The target was the formate dehydrogenase accessory protein FdhE from Pyrobaculum.

Target sequence: MELDKAICGEDLECLEELKQLPTFLKKVDDHAKYLAIVRVSDELPLVKSIDIKKTREEAERVVPREFVDYLIRRALYLKYGGGVANNRCKVCGEPASLIILRRQDTGIFESLVAEARCICGSTWPTELWRCPNCDVRGRESFEVYLLDELRILKCKKCGYKFGEAEQPQDPIRLQTIHVKLALLLRKI

Starting minibinder: MSERERREREEMERALKKYSRRFKEAERRGDRYEMFDAWFEVNKVAAKYKSAELLDRFFEEVDS

Modelled complex:
Amino acid sequence: MELDKAICGEDLECLEELKQLPTFLKKVDDHAKYLAIVRVSDELPLVKSIDIKKTREEAERVVPREFVDYLIRRALYLKYGGGVANNRCKVCGEPASLIILRRQDTGIFESLVAEARCICGSTWPTELWRCPNCDVRGRESFEVYLLDELRILKCKKCGYKFGEAEQPQDPIRLQTIHVKLALLLRKI
Amino acid sequence: MSERERREREEMERALKKYSRRFKEAERRGDRYEMFDAWFEVNKVAAKYKSAELLDRFFEEVDS
């Protein structure tokens, strides 16, 4: 797969790990649900939770390093729900890194709906050809590269790189694509 | 303490003992997947009974 090769090159161990990623992410998500119950405080604002620091320290010992932050973000999302503030994820404070396209039947016509998505699971409405980081609009503002089911976009104004894909049928596949995108974007 | 509370406490104590041992053994071998699995199983029991104490005790035990 072109995406997996873009992440791993010809490293066979890396490629095998990507094959197992959906299974691993399913278990990480179940673990995040348990942590949301046990470690994320009902009483404290998200920013001030002492349990987040403790959970991060615990996770750093056990979870592969690249997934510690992912686990924490998932737990916070599962506890407090998602949201957006100032075109940034309320949970993570970051611009969306993935835009999901789906067809919506209005009863008269089909329309194409764009949804911004943060890796934690938060989603919010957006528009095609709108930079998630700097809000510049227009097709001419982006460089586009095709890579399997993903379109990789780079904003010409601010340099922000993000992905765009048609909505997968399966939530685990959606999360897998988003995690692979995150791994790719860290490389490049 | 009620019979239910006693059974819950016994389940948590069994999980603590079993999975802290498995975690420490896995750590000595560098087997991070087994470490993750041990933590996962303790956390599952902790979530079942909403017991942050169980999880705290797990990490105290594996750090000893």

All structures and binding effects described here were predicted by computation, and none was measured.

The first design put methionine in place of Phe59, in the binder's third helix, and scored below the starting sequence. The phenylalanine had rested against the target's Glu58. With methionine the binder could not be placed reliably, so no new contacts were available to explain the loss, and the starting sequence remained the incumbent.

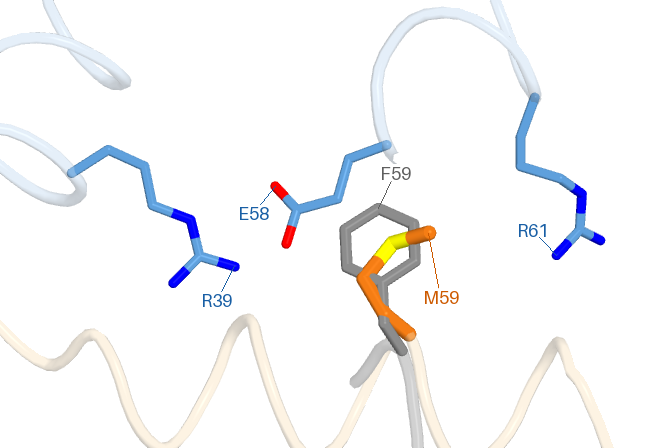
Methionine (orange) in place of the binder's Phe59 (gray), with the target's Arg39, Glu58 and Arg61 in blue. These views use one predicted model apiece and draw its polar contacts as dashes; the description keeps to bonds found in a majority of the models.

Isoleucine in place of Ala52, in the same helix, brought a large predicted loss. The alanine had only grazed the target's Val38 and Arg39, and the mutant had no dependable docking geometry. A light contact need not mean spare room, and a branched side chain may have been too bulky here.

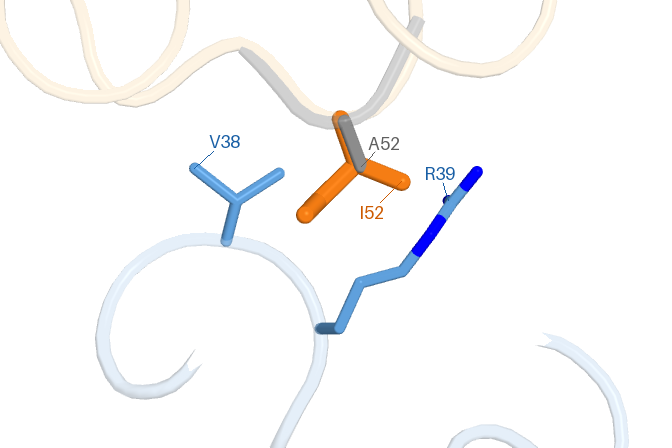
Isoleucine in place of Ala52, overlaid on the incumbent's pose beside the target's Val38 and Arg39.

With glycine in place of Ala47, in the binder's second helix, predicted affinity was lower. The alanine's methyl group had lain against the target's Tyr34 and Ile37, and without it the binding mode became uncertain. Glycine removes that nonpolar contact and also tends to loosen a helix, and either effect could have contributed.

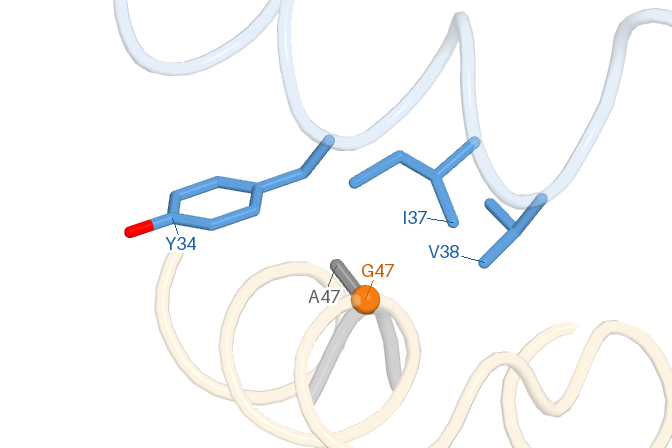
Glycine in place of Ala47, with the target's Tyr34, Ile37 and Val38.

Leucine in place of the binder's Ala52 scored far below the incumbent. The alanine's glancing contact with the target's Val38 and Arg39 again gave way to an unreliable model. Leucine suits a helix better than isoleucine does, so their shared bulk seemed the likelier problem.

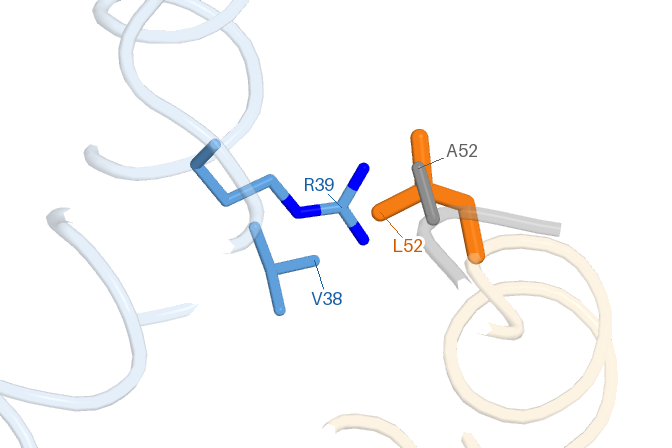
Leucine in place of Ala52, next to the target's Val38 and Arg39.

The next design combined tyrosine in place of Phe23, in the binder's first helix, with leucine in place of Lys44, in the second, and was predicted to impair binding severely. Phe23 had leaned on the target's Arg61 and Val62, and Lys44 on its Tyr34. The double mutant found no convincing placement, and this result alone could not apportion the blame.

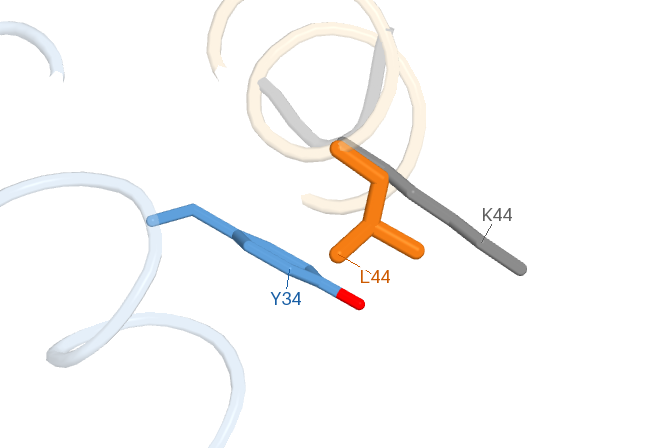
Leucine in place of Lys44, superimposed on the incumbent's pose near the target's Tyr34.

On its own, tyrosine in place of Phe23 left predicted affinity essentially unchanged, and the incumbent stayed. The ring still met the target's Val62 but no longer its Arg61, and the binder's Phe36 lost touch with the target's Val28. Since the added hydroxyl was tolerated, the preceding loss probably came from the leucine at position 44, alone or in combination with the tyrosine.

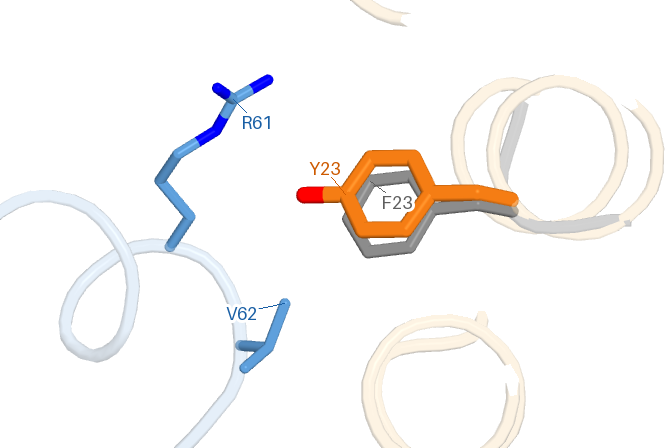
Tyrosine in place of Phe23, with the target's Arg61 and Val62.

Tryptophan in place of the binder's own Val62, near the end of the third helix, scored about level with the incumbent and was not kept. The valine had made a backbone hydrogen bond to the target's Arg61, whereas the tryptophan lay against the target's Arg61 and Val62. Elsewhere, the binder's Asn43 gained a hydrogen bond to the backbone of the target's His31, but Arg61 lost its contact with the binder's Phe23 and its salt bridge to the binder's Glu27. The gains and losses appeared to cancel.

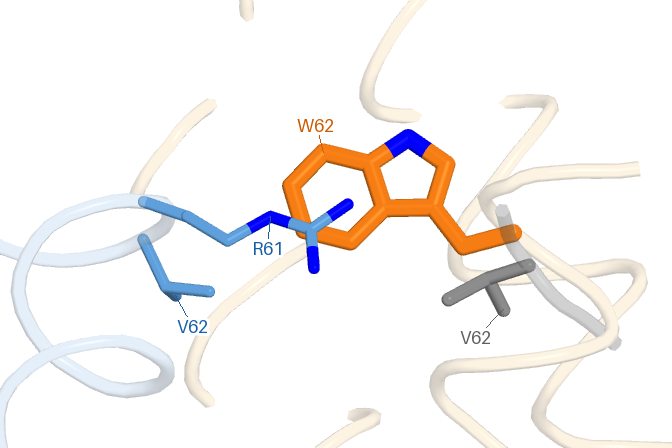
Tryptophan in place of the binder's Val62, with the target's Arg61 and Val62.

Tyrosine in place of the binder's Phe59 produced a large predicted loss. Where phenylalanine had sat against the target's Glu58, there was now no trustworthy arrangement to inspect. The extra hydroxyl may have lacked either room or a hydrogen-bonding partner.

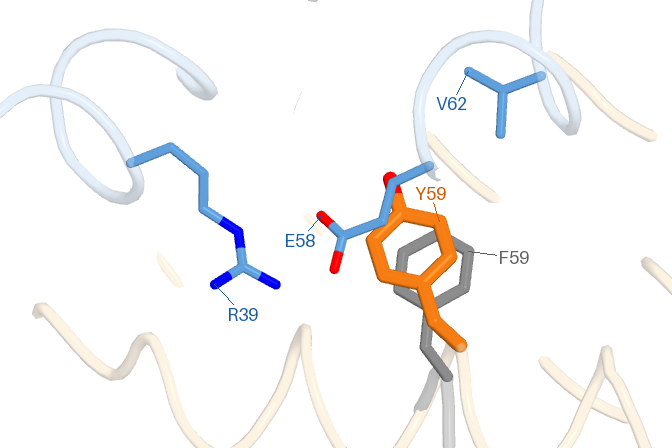
Tyrosine in place of Phe59, with the target's Arg39, Glu58 and Val62.

With leucine in place of Ala46, in the binder's second helix, the modelled interface deteriorated sharply. The alanine had just brushed the target's Val38, and the leucine variant could not be docked with any certainty. As at position 52, a larger side chain plausibly held the binder away from the target helix.

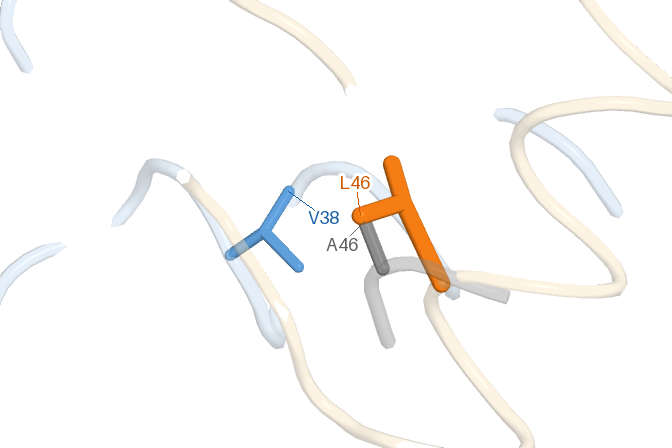
Leucine in place of Ala46, beside the target's Val38.

Tyrosine in place of Ala46, together with aspartate in place of Leu55 in the binder's third helix, made predicted affinity much lower. Leu55 had covered the target's Val38 and Arg39, with Ala46 at the edge of that patch, and the new complex was poorly defined. Crowding by the ring and a charge against nonpolar Val38 were both credible causes, but the design did not separate them.

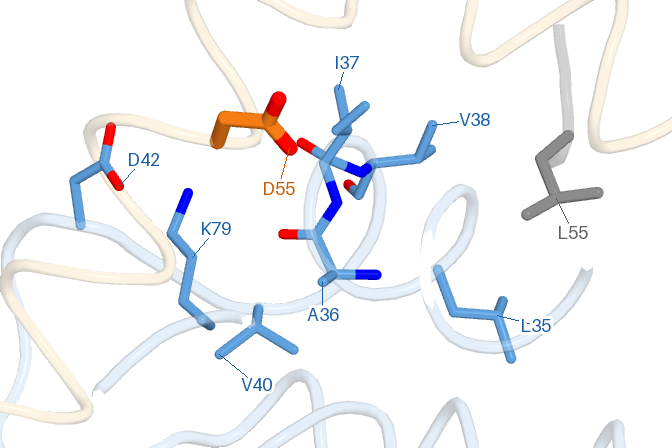
Aspartate in place of Leu55, overlaid on the incumbent's pose, with target residues including Leu35, Ile37, Val38 and Asp42.

Tyrosine in place of Met35, in the binder's second helix, was predicted to impair binding greatly. The methionine had made only marginal contact with the target's Arg61 and Val62, and the mutant's position on the target was unresolved. So slight a contact did not explain so large a loss.

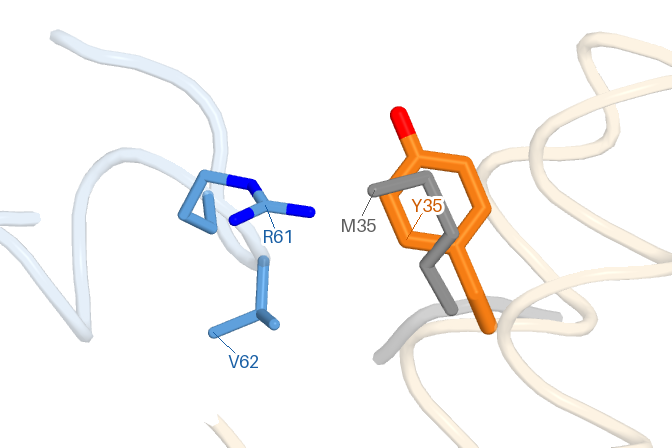
Tyrosine in place of Met35, near the target's Arg61 and Val62.

A design with valine in place of Phe40 and tyrosine in place of Phe59 scored below the incumbent. From the binder's second helix, Phe40 had spanned the target's Lys27, Asp30, His31 and Tyr34, while Phe59 had met its Glu58. No reliable complex emerged, and because the tyrosine had already been damaging alone, the loss could not be pinned on the valine.

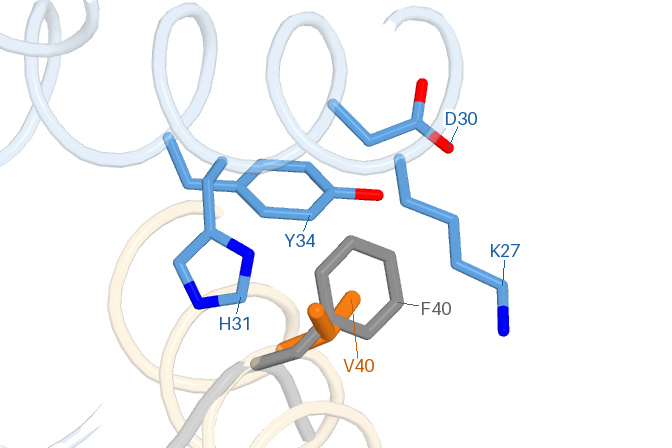
Valine in place of Phe40, with the target's Lys27, Asp30, His31 and Tyr34.

Pairing aspartate in place of Phe40 with tryptophan in place of Asp63, near the binder's C-terminus, gave a large predicted loss. The first mutation swapped a ring for a carboxylate close to the target's Asp30, and the second removed a salt bridge to the target's Arg61. Either could have hurt, and the resulting model was too uncertain to show which.

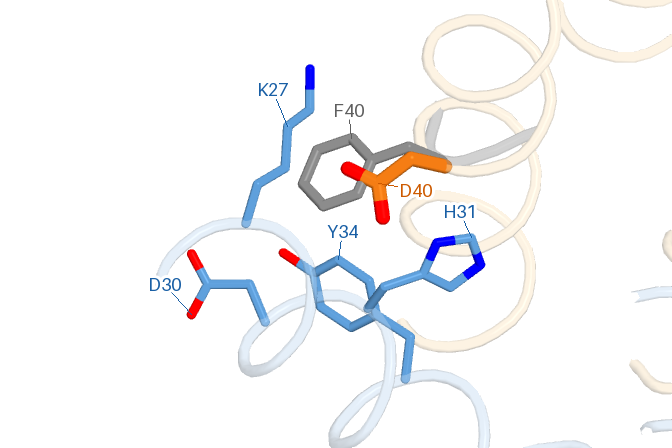
Aspartate in place of Phe40, laid onto the incumbent's pose with the target's Lys27, Asp30, His31 and Tyr34.

Tyrosine in place of Phe36 and tyrosine in place of Trp39, a turn apart on the binder's second helix, together gave a predicted gain. Phe36 had contacted the target's Lys27, Val28, His31, Val62 and Val63. Tyr36 kept His31 and Val63, reached the target's Phe24 and formed a hydrogen bond to His31. Trp39 had touched the target's His31, Leu35, Ala59, Val62 and Leu71, whereas the smaller Tyr39 settled against His31, Val62 and Val63. Rings with a polar tip may have suited this mix of histidine and valines, although neither mutation could be credited separately. The double mutant became the incumbent.

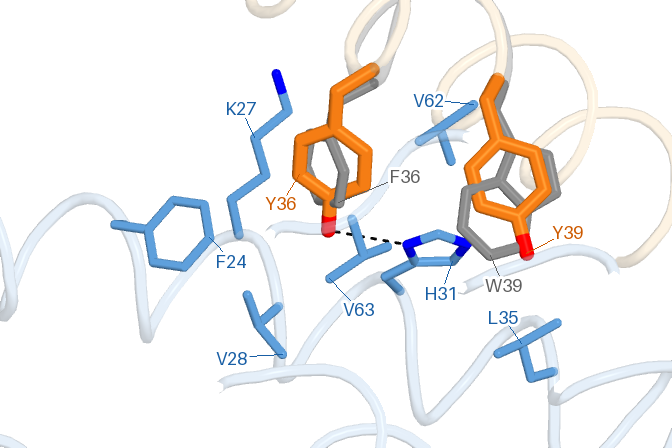
Tyrosines in place of Phe36 and Trp39, with target residues including Phe24, His31, Val62 and Val63.

On this background, methionine in place of Phe59 was predicted to improve binding, and it was carried forward. Like the phenylalanine, it lay against the target's Glu58, and the binder's Arg32 gained a hydrogen bond to the backbone of the target's Arg61. The same mutation had been a loss in the starting sequence, so its effect evidently depended on the new tyrosines. Perhaps a flexible chain fitted better once the neighbouring rings had changed, though the local contacts did not show why.

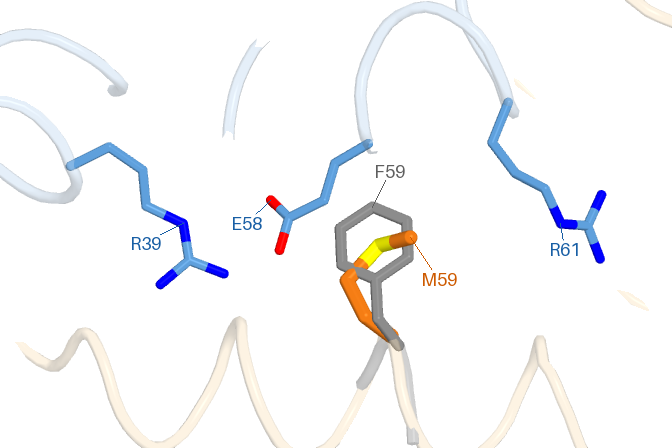
Methionine in place of Phe59, with the target's Arg39, Glu58 and Arg61.

Leucine in place of the binder's Phe40 scored far above the incumbent and replaced it. The leucine retained the target's Lys27, His31 and Tyr34 but no longer touched Asp30. Around it, the binder's Tyr39 gained hydrogen bonds to the target's His31 and Glu58, and Tyr36 exchanged the target's Phe24 for its Val62. The binder's Asn43 gave up its contact with His31, hydrogen bond included. The smaller nonpolar side chain probably let the tyrosines seat better while still covering the target helix.

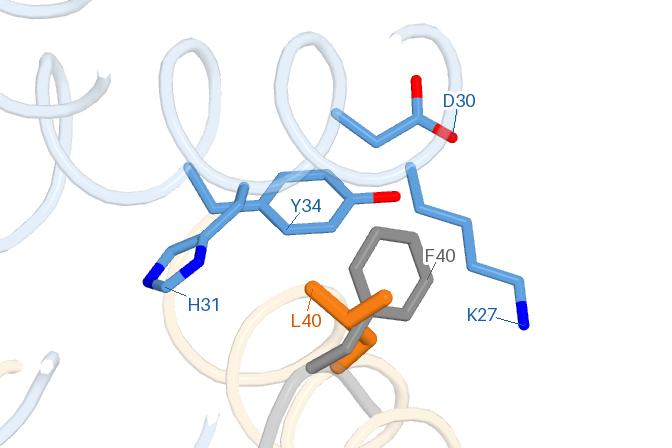
Leucine in place of Phe40, with the target's Lys27, Asp30, His31 and Tyr34.

The modelled interface deteriorated with valine in place of the binder's Ala47. Valine kept the alanine's contacts with the target's Tyr34 and Ile37 and added Val38, but the binder's Ala46 and Leu55 both lost their hold on Val38. The extra bulk seemed to win a contact at its neighbours' expense, and alanine stayed.

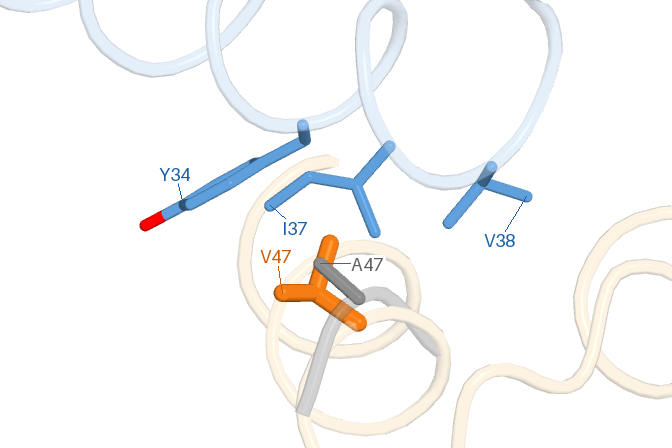
Valine in place of Ala47, with the target's Tyr34, Ile37 and Val38.

Alanine in place of the binder's Leu40 left predicted affinity far lower. Leucine had fitted against the target's Lys27, His31 and Tyr34, but alanine scarcely reached the latter two. The binder's Tyr39 lost its hydrogen bonds to the target's His31 and Glu58, Tyr36 parted from the target's Val62, and the binder's Asp56 came near the like-charged Glu58. Position 40 apparently needed enough bulk to support the surrounding network.

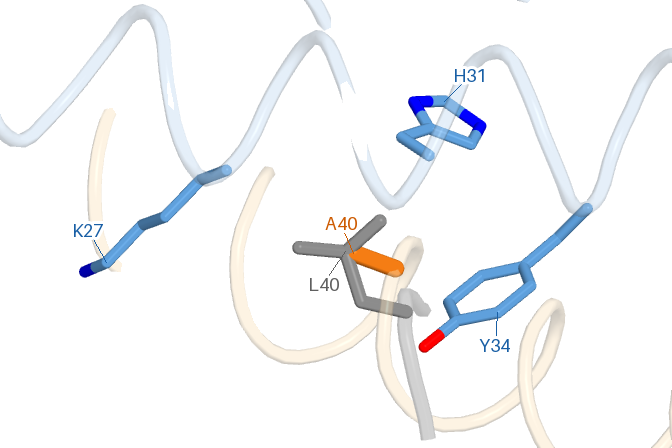
Alanine in place of Leu40, with the target's Lys27, His31 and Tyr34.

The best design therefore carried tyrosines in place of Phe36 and Trp39, leucine in place of Phe40 and methionine in place of Phe59. It scored far above the starting sequence, and its interface was modelled with confidence.

Final minibinder: MSERERREREEMERALKKYSRRFKEAERRGDRYEMYDAYLEVNKVAAKYKSAELLDRFMEEVDS

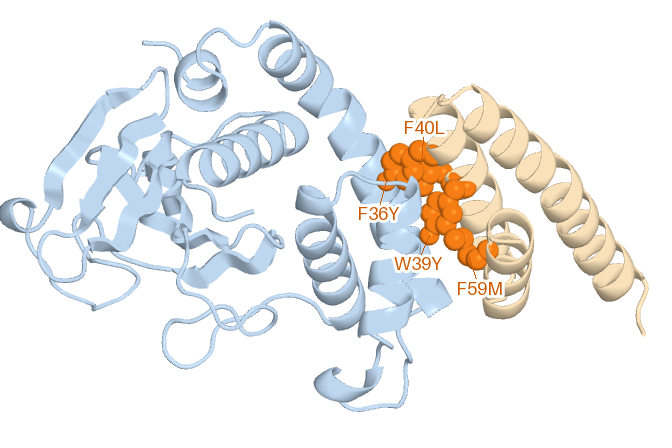
The final complex, with the target in pale blue, the binder in pale orange and the mutated side chains as orange spheres.

For this target, the predictions favored a binder whose second helix surrounded the target's His31. Tyrosines at binder positions 36 and 39, tested only as a pair, hydrogen-bonded to that histidine and covered the target's Val62, with Tyr39 also bonding to its Glu58. Beside them, position 40 did best with a medium-sized nonpolar residue, leucine scoring well above both phenylalanine and alanine. Methionine was preferred at binder position 59, but only once the tyrosines were present.

Near the target's Tyr34, Ile37 and Val38, the models favored retaining the binder's Lys44, Leu55 and alanines at 46, 47 and 52. The final model also kept salt bridges from the binder's Glu27 and Asp63 to the target's Arg61, from Asp37 to its Lys27, and from Asp56 to its Arg39 and Lys54, though none of these acids was mutated alone. The predictions argued against enlarging those alanines, against glycine at 47 and, at least in the starting background, against tyrosine at binder positions 35 or 59.